# Designing a minibinder against a putative zinc protease

The target was a putative ATP-dependent zinc protease domain-containing protein from Alcaligenaceae.

Target sequence: MTGLFSTTSSATSTQALEVAGYVEKVQIAGTDLVFDARLDSGATTSSLNALDIEKFERDGKDWVRFDVVDPKDKEKRIALEYPVKRNVRIVRHDGNHQNRPVIQLPLCIGTHERLEDVSLVDRSELTYQLLVGRNHMRGAILIDSGKRFMHEPRCPSAS

Starting binder: KIELFFDDEIDEYYVEIDDGDNITQIYLPPGKPLKVDDKYYIIDENIDLYEFTDENPIPIKIQ

The predicted pose of the binder on its target:
């Protein structure tokens, strides 16, 4: 029996599984930002703590600017801007209608880098500023529930 | 497309409506209807999802 290596995926590459802990250092590829992140197979979409979220228009397209808490210094903020992929409207009984932007971020875990959706939300009261969901991990990351920080980000797109 | 989810970080149910361009998430405590656009949404004690309108106020199960 030859293993069906792969060929069930769409044609471009076969990914080897990498074992990671349930918490890892995750880099936003192309930046110096490395977060301690919860790797959460119970969540479909990754989420990032974002403060002072403000939408604007650039070249006829929707963009968002926001602050992240500096992972190296909790007293500091770093401003970021990204194109908005979609908006999520949140409706609650208190009449507070909120809009949560979704952007795409290339996240690097160990050697694995993938561009996928990230929801921007104020999660400042939670332990981890970044939660990595299944869309960033599927087919590439196997989570060891008893391990943490098995890797440093080492993807080729390091800035 | 309409799906029901449970957000276990805050212990709340929500309905997600994805119309292709936008996503609406409606946080619904069981037993309390909420109107969004032209429709009311409610989940019952069995966590079944229903919709109704002002014109047709009889809840119809959709999830």
């Amino acid at each position: 029996m030859t293993g069906l290596f792969s060929t069930t995926s769409s044609a471009t590459s076969t990914q080897a599984l990498e074992v990671a802990g349930y918490v890892e250092k995750v880099q936003i590829a192309g930046t110096d930002l490395v977060f301690d992140a919860r790797l959460d197979s119970g969540a479909t979409t990754s989420s990032l703590n974002a403060l002072d979220i403000e939408k604007f228009e650039r070249d006829g397209k929707d963009w968002v600017r926001f602050d992240v808490v500096d992972p190296k210094d909790k007293e500091k903020r770093i401003a970021l801007e990204y194109p908005v992929k979609r908006n999520v409207r949140i409706v609650r009984h208190d009449g507070n209608h909120q809009n949560r932007p979704v952007i795409q971020l290339p996240l690097c875990i160990g050697t694995h880098e993938r561009l996928e959706d990230v929801s921007l939300v104020d999660r400042s009261e939670l332990t981890y500023q970044l939660l990595v969901g299944r869309n960033h991990m599927r087919g590439a990351i196997l989570i060891d529930s008893g391990k943490r920080f098995m890797h440093e980000p080492r993807c080729p797109s390091a800035s | 497309k309409i799906e029901l989810f449970f957000d276990d970080e805050i212990d709340e149910y929500y309905v997600e409506i994805d119309d292709g361009d936008n996503i609406t998430q409606i946080y619904l405590p069981p037993g309390k209807p909420l109107k969004v656009d032209d429709k009311y949404y409610i989940i019952d004690e069995n966590i079944d999802l229903y919709e109704f309108t002002d014109e047709n106020p009889i809840p119809i199960k959709i999830q």

Every structure and binding change described here comes from a computer model's assessment of each variant's interface, and none was measured.

1. The first variant combined Asn22→His, Ile23→Val, Tyr27→Phe and Asp37→Asn. Asn22 had grazed the target's Asn87, Ile23 and Tyr27 had paired with the target strand running from Asn87 to Val91, and Asp37 had formed a salt bridge with its Arg89. This was a far poorer predicted binder than the starting design, which remained the incumbent. It could not be docked reliably, and no single swap could be blamed.

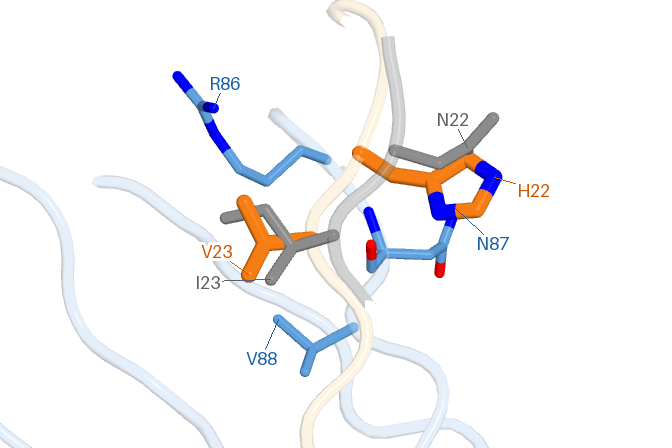
Binder swaps Ile23→Val and Asn22→His overlaid on the earlier pose, with old side chains gray, new ones orange and target Arg86, Asn87 and Val88 blue. Only one of the repeated predictions is pictured each time, with dashes for its possible hydrogen bonds; the text counts only contacts that most of the models share.

2. Ile23→Leu changed a residue in the binder's third strand that lay against target Arg86 and Val88 and made backbone hydrogen bonds with Asn87 and Arg89. Predicted binding was essentially unchanged, and the incumbent stayed. Leucine gave up the Arg86 contact but kept the rest, suggesting that strand pairing mattered more than exact side-chain shape.

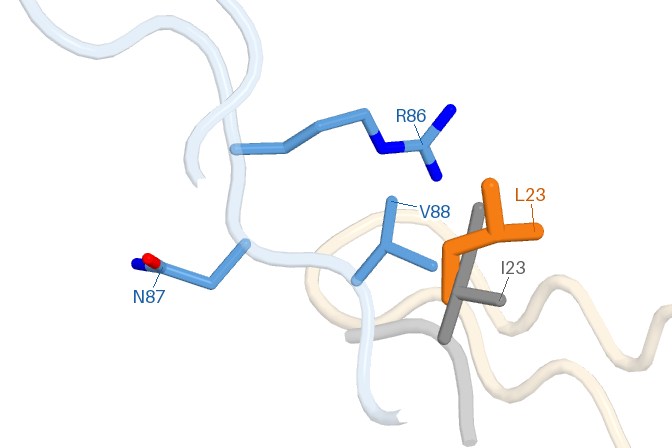
Binder Ile23→Leu beside target Arg86, Asn87 and Val88.

3. Leu34→Ile altered the fourth strand, where leucine rested on target Val91, Arg92 and His93. The variant was a poorer predicted binder and was dropped. Its placement was uncertain, so it is only an inference that branching nearer the backbone suited this patch less well.

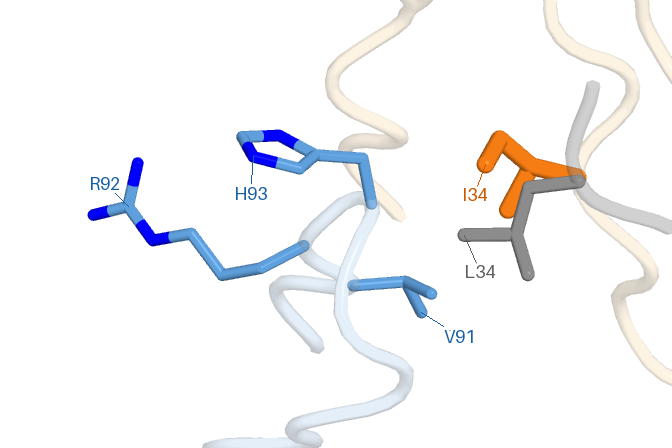
Binder Leu34→Ile with target Val91, Arg92 and His93.

4. Asn22→Asp put a negative charge on the loop residue that had only brushed target Asn87. The result was a far better predicted binder, and it became the incumbent. Asp22 hydrogen-bonded to the backbone of Asn87, plausibly securing one end of the paired strands. An acid may also have suited the neighborhood of target Arg86 and Arg89.

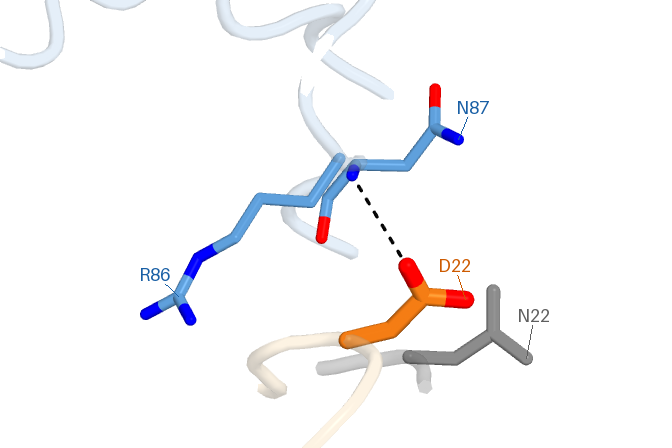
Binder Asn22→Asp near target Arg86 and Asn87.

5. Leu28→Phe enlarged a loop residue in marginal contact with target His93. A far poorer predicted binder resulted, and leucine stayed. No dependable pose emerged, and so faint an original contact did not explain the loss.

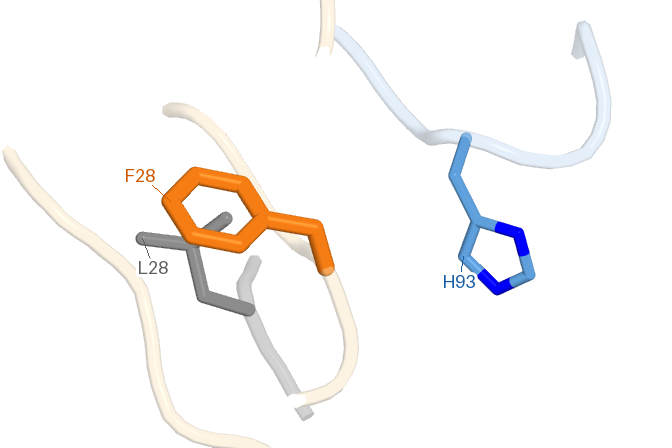
Binder Leu28→Phe near target His93.

6. Ile23→Gln placed a polar side chain where isoleucine had met target Arg86 and Val88. This was neither a better nor a poorer predicted binder, and isoleucine was retained. Glutamine preserved the backbone bonds and the Val88 contact. Elsewhere, binder Glu9 and Thr24 settled against target Leu131 and Arg89, respectively, while binder Asp18 lost a salt bridge to Arg86, changes that may have offset one another.

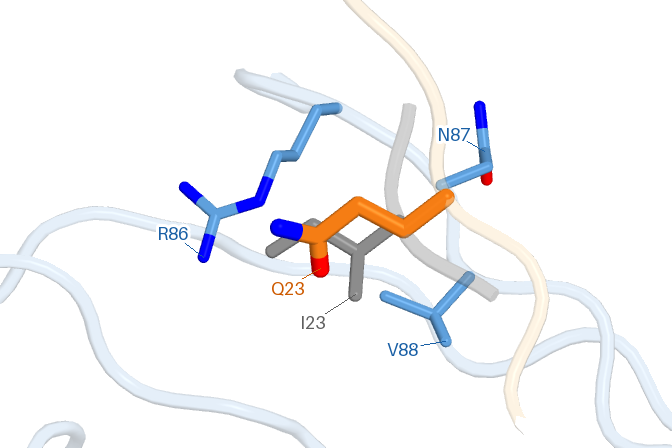
Binder Ile23→Gln alongside target Arg86, Asn87 and Val88.

7. Tyr27→Lys replaced a third-strand residue whose ring lay on target Ile90 and Arg92 and whose backbone paired with Val91. It gave a far poorer predicted binder and was discarded. The model found no convincing placement. Losing the broad ring and bringing a positive charge near Arg92 could both have contributed.

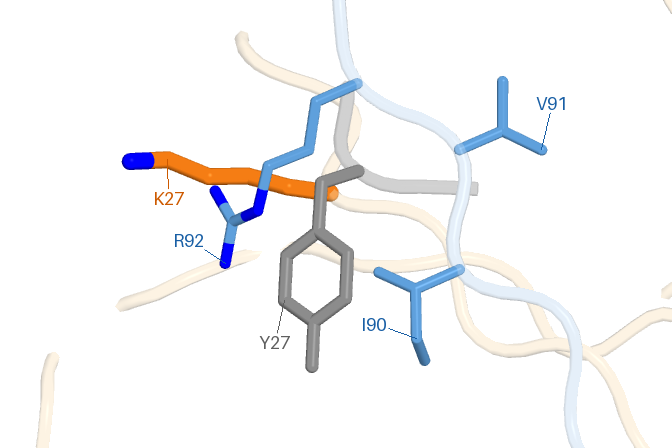
Binder Tyr27→Lys overlaid on the earlier pose, with target Ile90, Val91 and Arg92.

8. Gln25→Tyr changed the middle of the same strand, where glutamine touched target Val88 and Ile90 and bonded to the backbone of Arg89 and Val91. This variant was a far poorer predicted binder, so glutamine stayed. Tyrosine kept those contacts and binder Thr24 gained packing against Arg89, but binder Ile23 came off Val88. The ring may have crowded its neighbor, though the contacts hardly accounted for so large a drop.

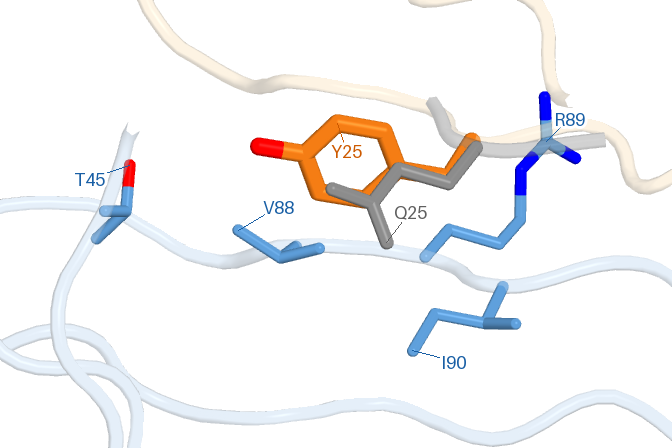
Binder Gln25→Tyr among target Thr45, Val88, Arg89 and Ile90.

9. Asp18→Asn removed the charge from a second-strand residue that formed a salt bridge with target Arg86. The swap made a far poorer predicted binder and was rejected. Asn18 found no stable partner, and binder Asp22 also lost its bond to target Asn87. Since the two side chains are nearly the same shape, the charge was probably what supported this corner.

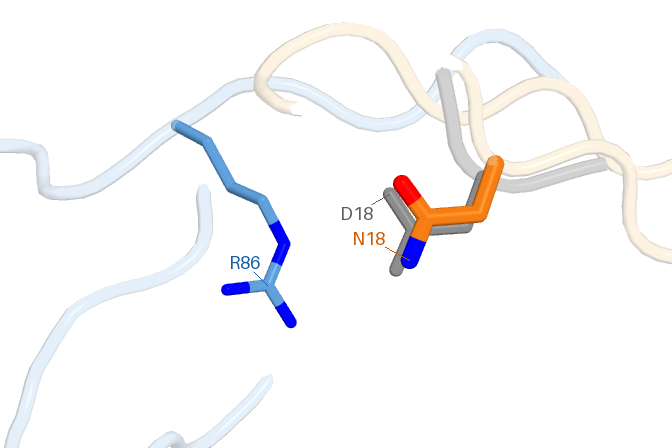
Binder Asp18→Asn near target Arg86.

10. Phe5→Ala trimmed a first-strand residue that only skimmed target Gly42, Thr44 and Arg134. This was a better predicted binder and took over as incumbent. Alanine touched the same residues just as lightly, but binder Glu3 now lay against Thr44 and gained a salt bridge to target Arg138. Removing the ring probably let the strand settle closer, even though that brought binder Lys1 near the like-charged Arg138.

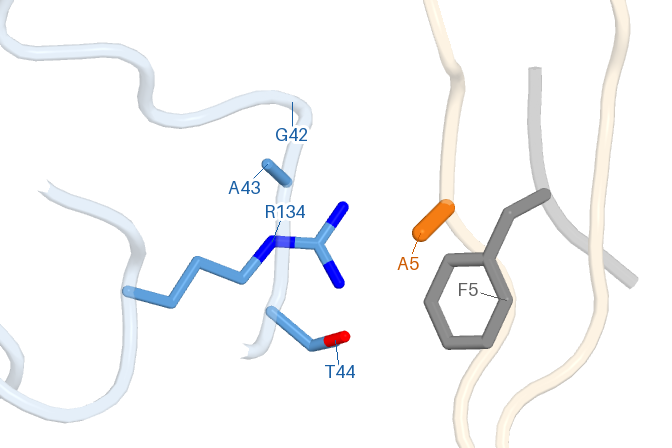
Binder Phe5→Ala with target Gly42, Ala43, Thr44 and Arg134.

11. Lys1→Arg, Ala5→Tyr, Phe6→Tyr and Ile23→Val came together. Lys1 had been near target Arg138, Ala5 had skimmed the Thr44 region, Phe6 had made a backbone bond with Gly42, and Ile23 had paired with Asn87 and Arg89. The combination was a far poorer predicted binder and was set aside. Binder positions 1, 3, 5 and 6 all lost their contacts, and Val23 lost the bond to Asn87. Renewed bulk at position 5 was a plausible but unisolated cause.

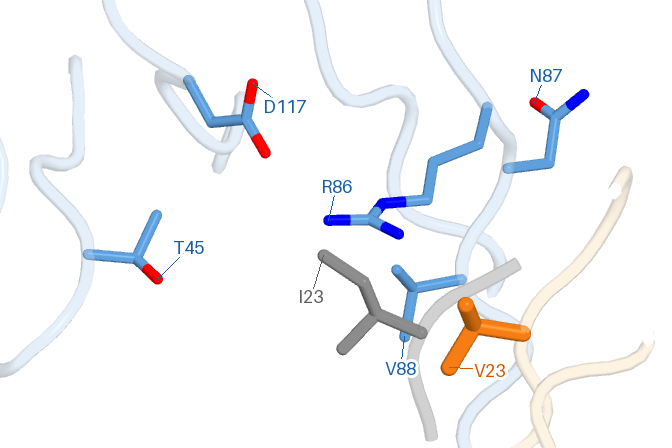
Binder Ile23→Val with target Thr45, Arg86, Asn87, Val88 and Asp117.

12. The next variant carried Asp8→Phe, Ile26→Glu, Tyr27→Met and Asp37→Gln. The two aspartates had formed salt bridges with target Arg38 and Arg89, respectively, Asp8 despite the nearby target Asp40. Ile26 had grazed Val91, and Tyr27 had covered Ile90 and Arg92. It was a far poorer predicted binder, and the incumbent stood. No reliable complex was obtained, perhaps because two charge partners and an aromatic contact were removed at once.

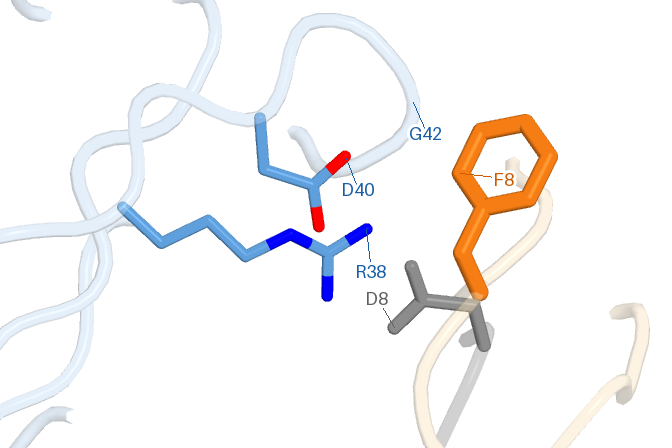
Binder Asp8→Phe overlaid on the earlier pose, with target Arg38, Asp40 and Gly42.

13. Asp18→Asn and Leu34→Ile were combined with Thr24→Glu and Lys32→Arg. The old residues had supplied, in that order, the salt bridge to target Arg86, packing on Val91 through His93, a hydrogen bond to Arg89 and packing on His93. The set produced a far poorer predicted binder and was not kept. Glu24 gained a salt bridge to Arg89, Arg32 a backbone bond to His93 and binder Gly20 one to Arg86, while Ile34 kept leucine's contacts. Asn18 again had no partner, and both it and Ile34 had already been unfavorable alone.

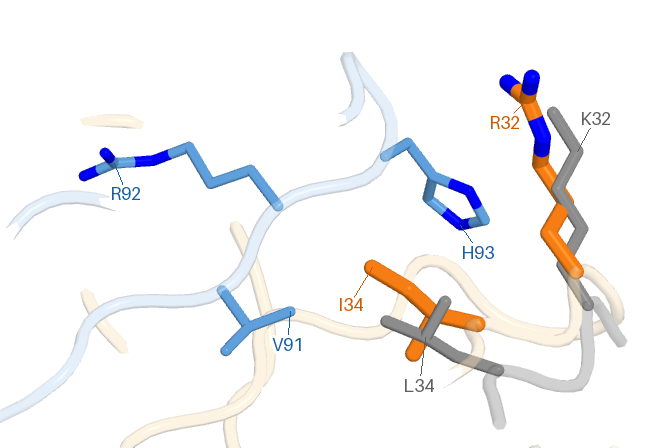
Binder Leu34→Ile and Lys32→Arg beside target Val91, Arg92 and His93.

14. Ile10→Val shortened a loop residue that just reached target Arg92. The variant was about as good a predicted binder as the incumbent, which stayed. Valine made no lasting contact, so that light touch had probably contributed little.

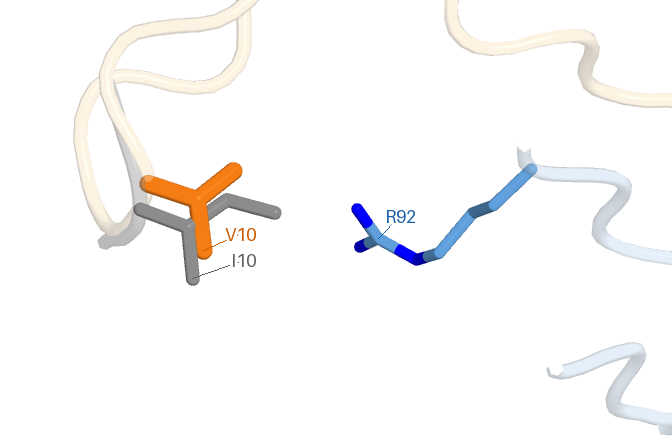
Binder Ile10→Val near target Arg92.

15. Pro33→His changed a loop residue whose backbone hydrogen-bonded to target His93. This yielded a poorer predicted binder, and proline was retained. The bond survived, so the contacts offered no explanation. Proline's rigidity may have helped hold the loop in shape.

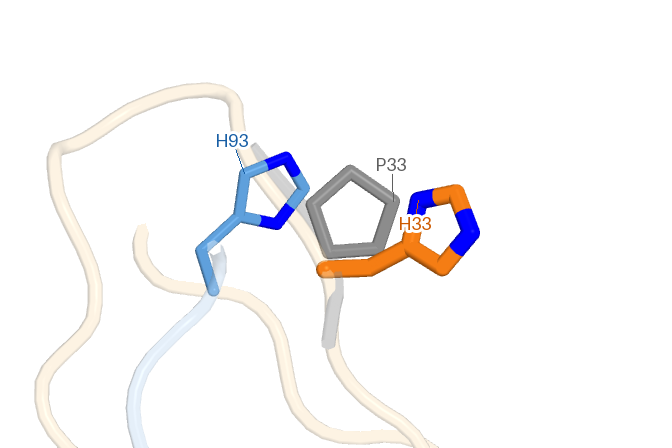
Binder Pro33→His beside target His93.

16. Ala5→Asp, Asp22→Asn, Ile23→Val and Gln25→Leu were made together. Ala5 had skimmed the target's Thr44 region, Asp22 had bonded to its Asn87, and Ile23 and Gln25 had paired with its strand over Val88. The outcome was a far poorer predicted binder, which was dropped. Strand pairing persisted and Leu25 reached target Ile90, but Asn22 lost the hydrogen bond, Asp5 made no steady contact, and binder Glu3 left Thr44 and Arg138. Undoing both earlier gains probably accounted for much of the loss.

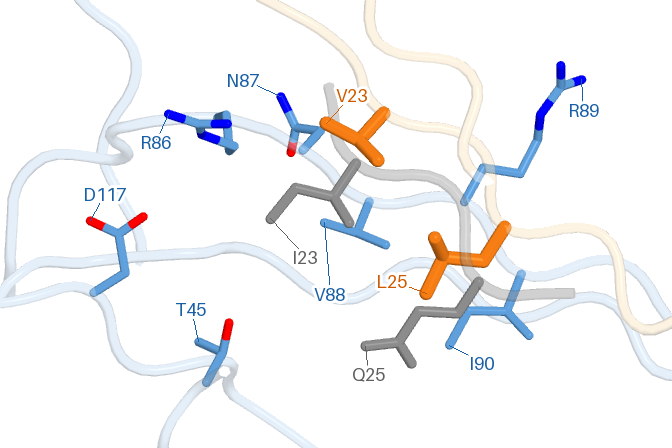
Binder Gln25→Leu and Ile23→Val with target Thr45, Arg86 through Ile90, and Asp117.

17. Glu3→Lys, Glu9→Asp, Asp22→Glu and Thr24→Asn altered four polar contacts. Glu3 had formed salt bridges with target Arg134 and Arg138, Glu9 had engaged Arg123 and Leu126, and Asp22 and Thr24 had hydrogen-bonded to Asn87 and Arg89, respectively. This was a far poorer predicted binder and was discarded. Its pose was unresolved. A lysine facing two arginines was the likeliest culprit, though that swap was not tested alone.

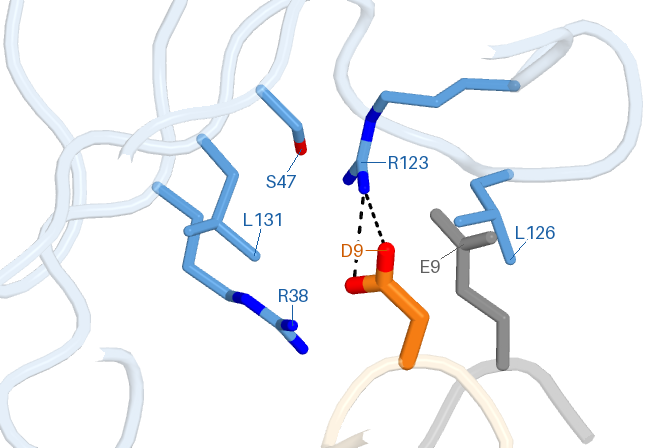
Binder Glu9→Asp with target Arg38, Ser47, Arg123, Leu126 and Leu131.

18. Glu9→Asp was combined with Pro30→Ile, Asp38→Gly and Glu51→Gln. Of the old residues, only Glu9 had steadily touched the target, at Arg123 and Leu126. The variant was a better predicted binder, and all four swaps passed into the incumbent. Asp9 kept both contacts and added a salt bridge to target Arg38, while the other three stayed off the interface. The shorter acid may have sat better between the two arginines, but indirect effects of the other swaps could not be excluded.

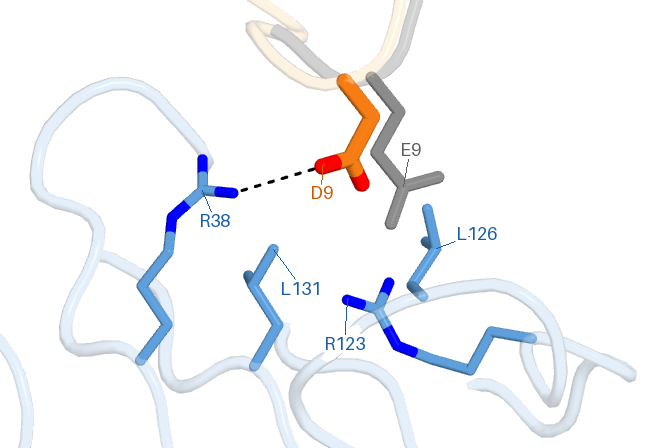
Binder Glu9→Asp with target Arg38, Arg123, Leu126 and Leu131.

19. Glu3→Phe replaced the acid that lay on target Thr44 and paired with Arg134 and Arg138. It made a far poorer predicted binder, and glutamate stayed. Phe3 had no stable contact, and binder Leu4, Phe6 and Asp8 lost their bonds to target Arg134, Gly42 and Arg38, respectively. Glu3 therefore appeared to anchor the whole first strand.

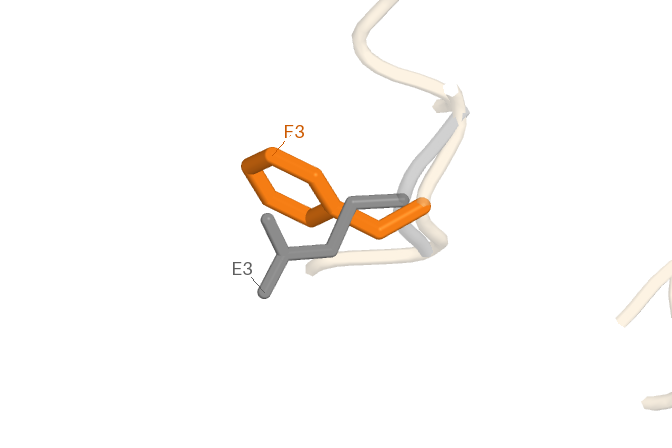
Binder Glu3→Phe, with the old binder overlaid on the new pose.

The best design was the variant from trial 18, a far better predicted binder than the start, with a confidently modelled interface. It carried Phe5→Ala, Glu9→Asp, Asn22→Asp, Pro30→Ile, Asp38→Gly and Glu51→Gln.

Final binder: KIELAFDDDIDEYYVEIDDGDDITQIYLPIGKPLKVDGKYYIIDENIDLYQFTDENPIPIKIQ

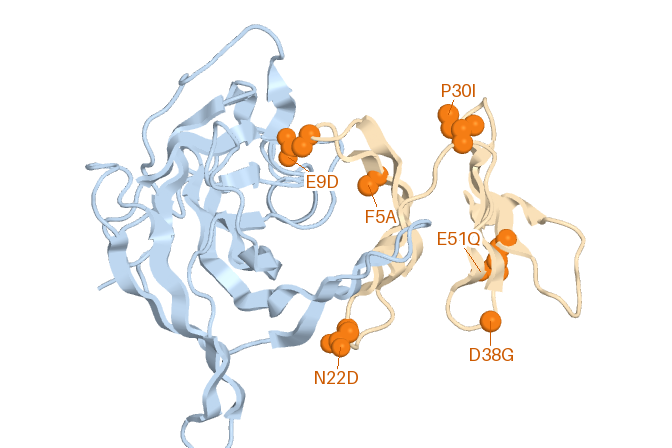
The whole final complex, with the target pale blue, the binder pale orange and side chains that differ from the start as orange spheres.

Against this target, the predictions favored a binder strand paired with the backbone of target Asn87, Arg89 and Val91 through binder positions 23, 25 and 27. Position 23 accepted isoleucine, leucine or glutamine. The models preferred glutamine to tyrosine at 25, tyrosine to lysine at 27, and proline at 33 followed by Leu34 against target Val91 through His93.

Around that core, they favored acids facing the target's arginines. Single swaps supported binder Glu3 at Arg134 and Arg138, Asp18 at Arg86, and Asp22 at the neighboring Asn87 backbone. Binder Asp8 at Arg38, Asp9 at Arg38 and Arg123, Glu12 at Arg92 and Asp37 at Arg89 fitted the pattern but were not tested singly. A small side chain, alanine, was favored at binder position 5. The predictions argued against neutralizing the anchoring acids, placing a positive charge beside target Arg92, or putting aromatic bulk at binder positions 5, 25 or 28.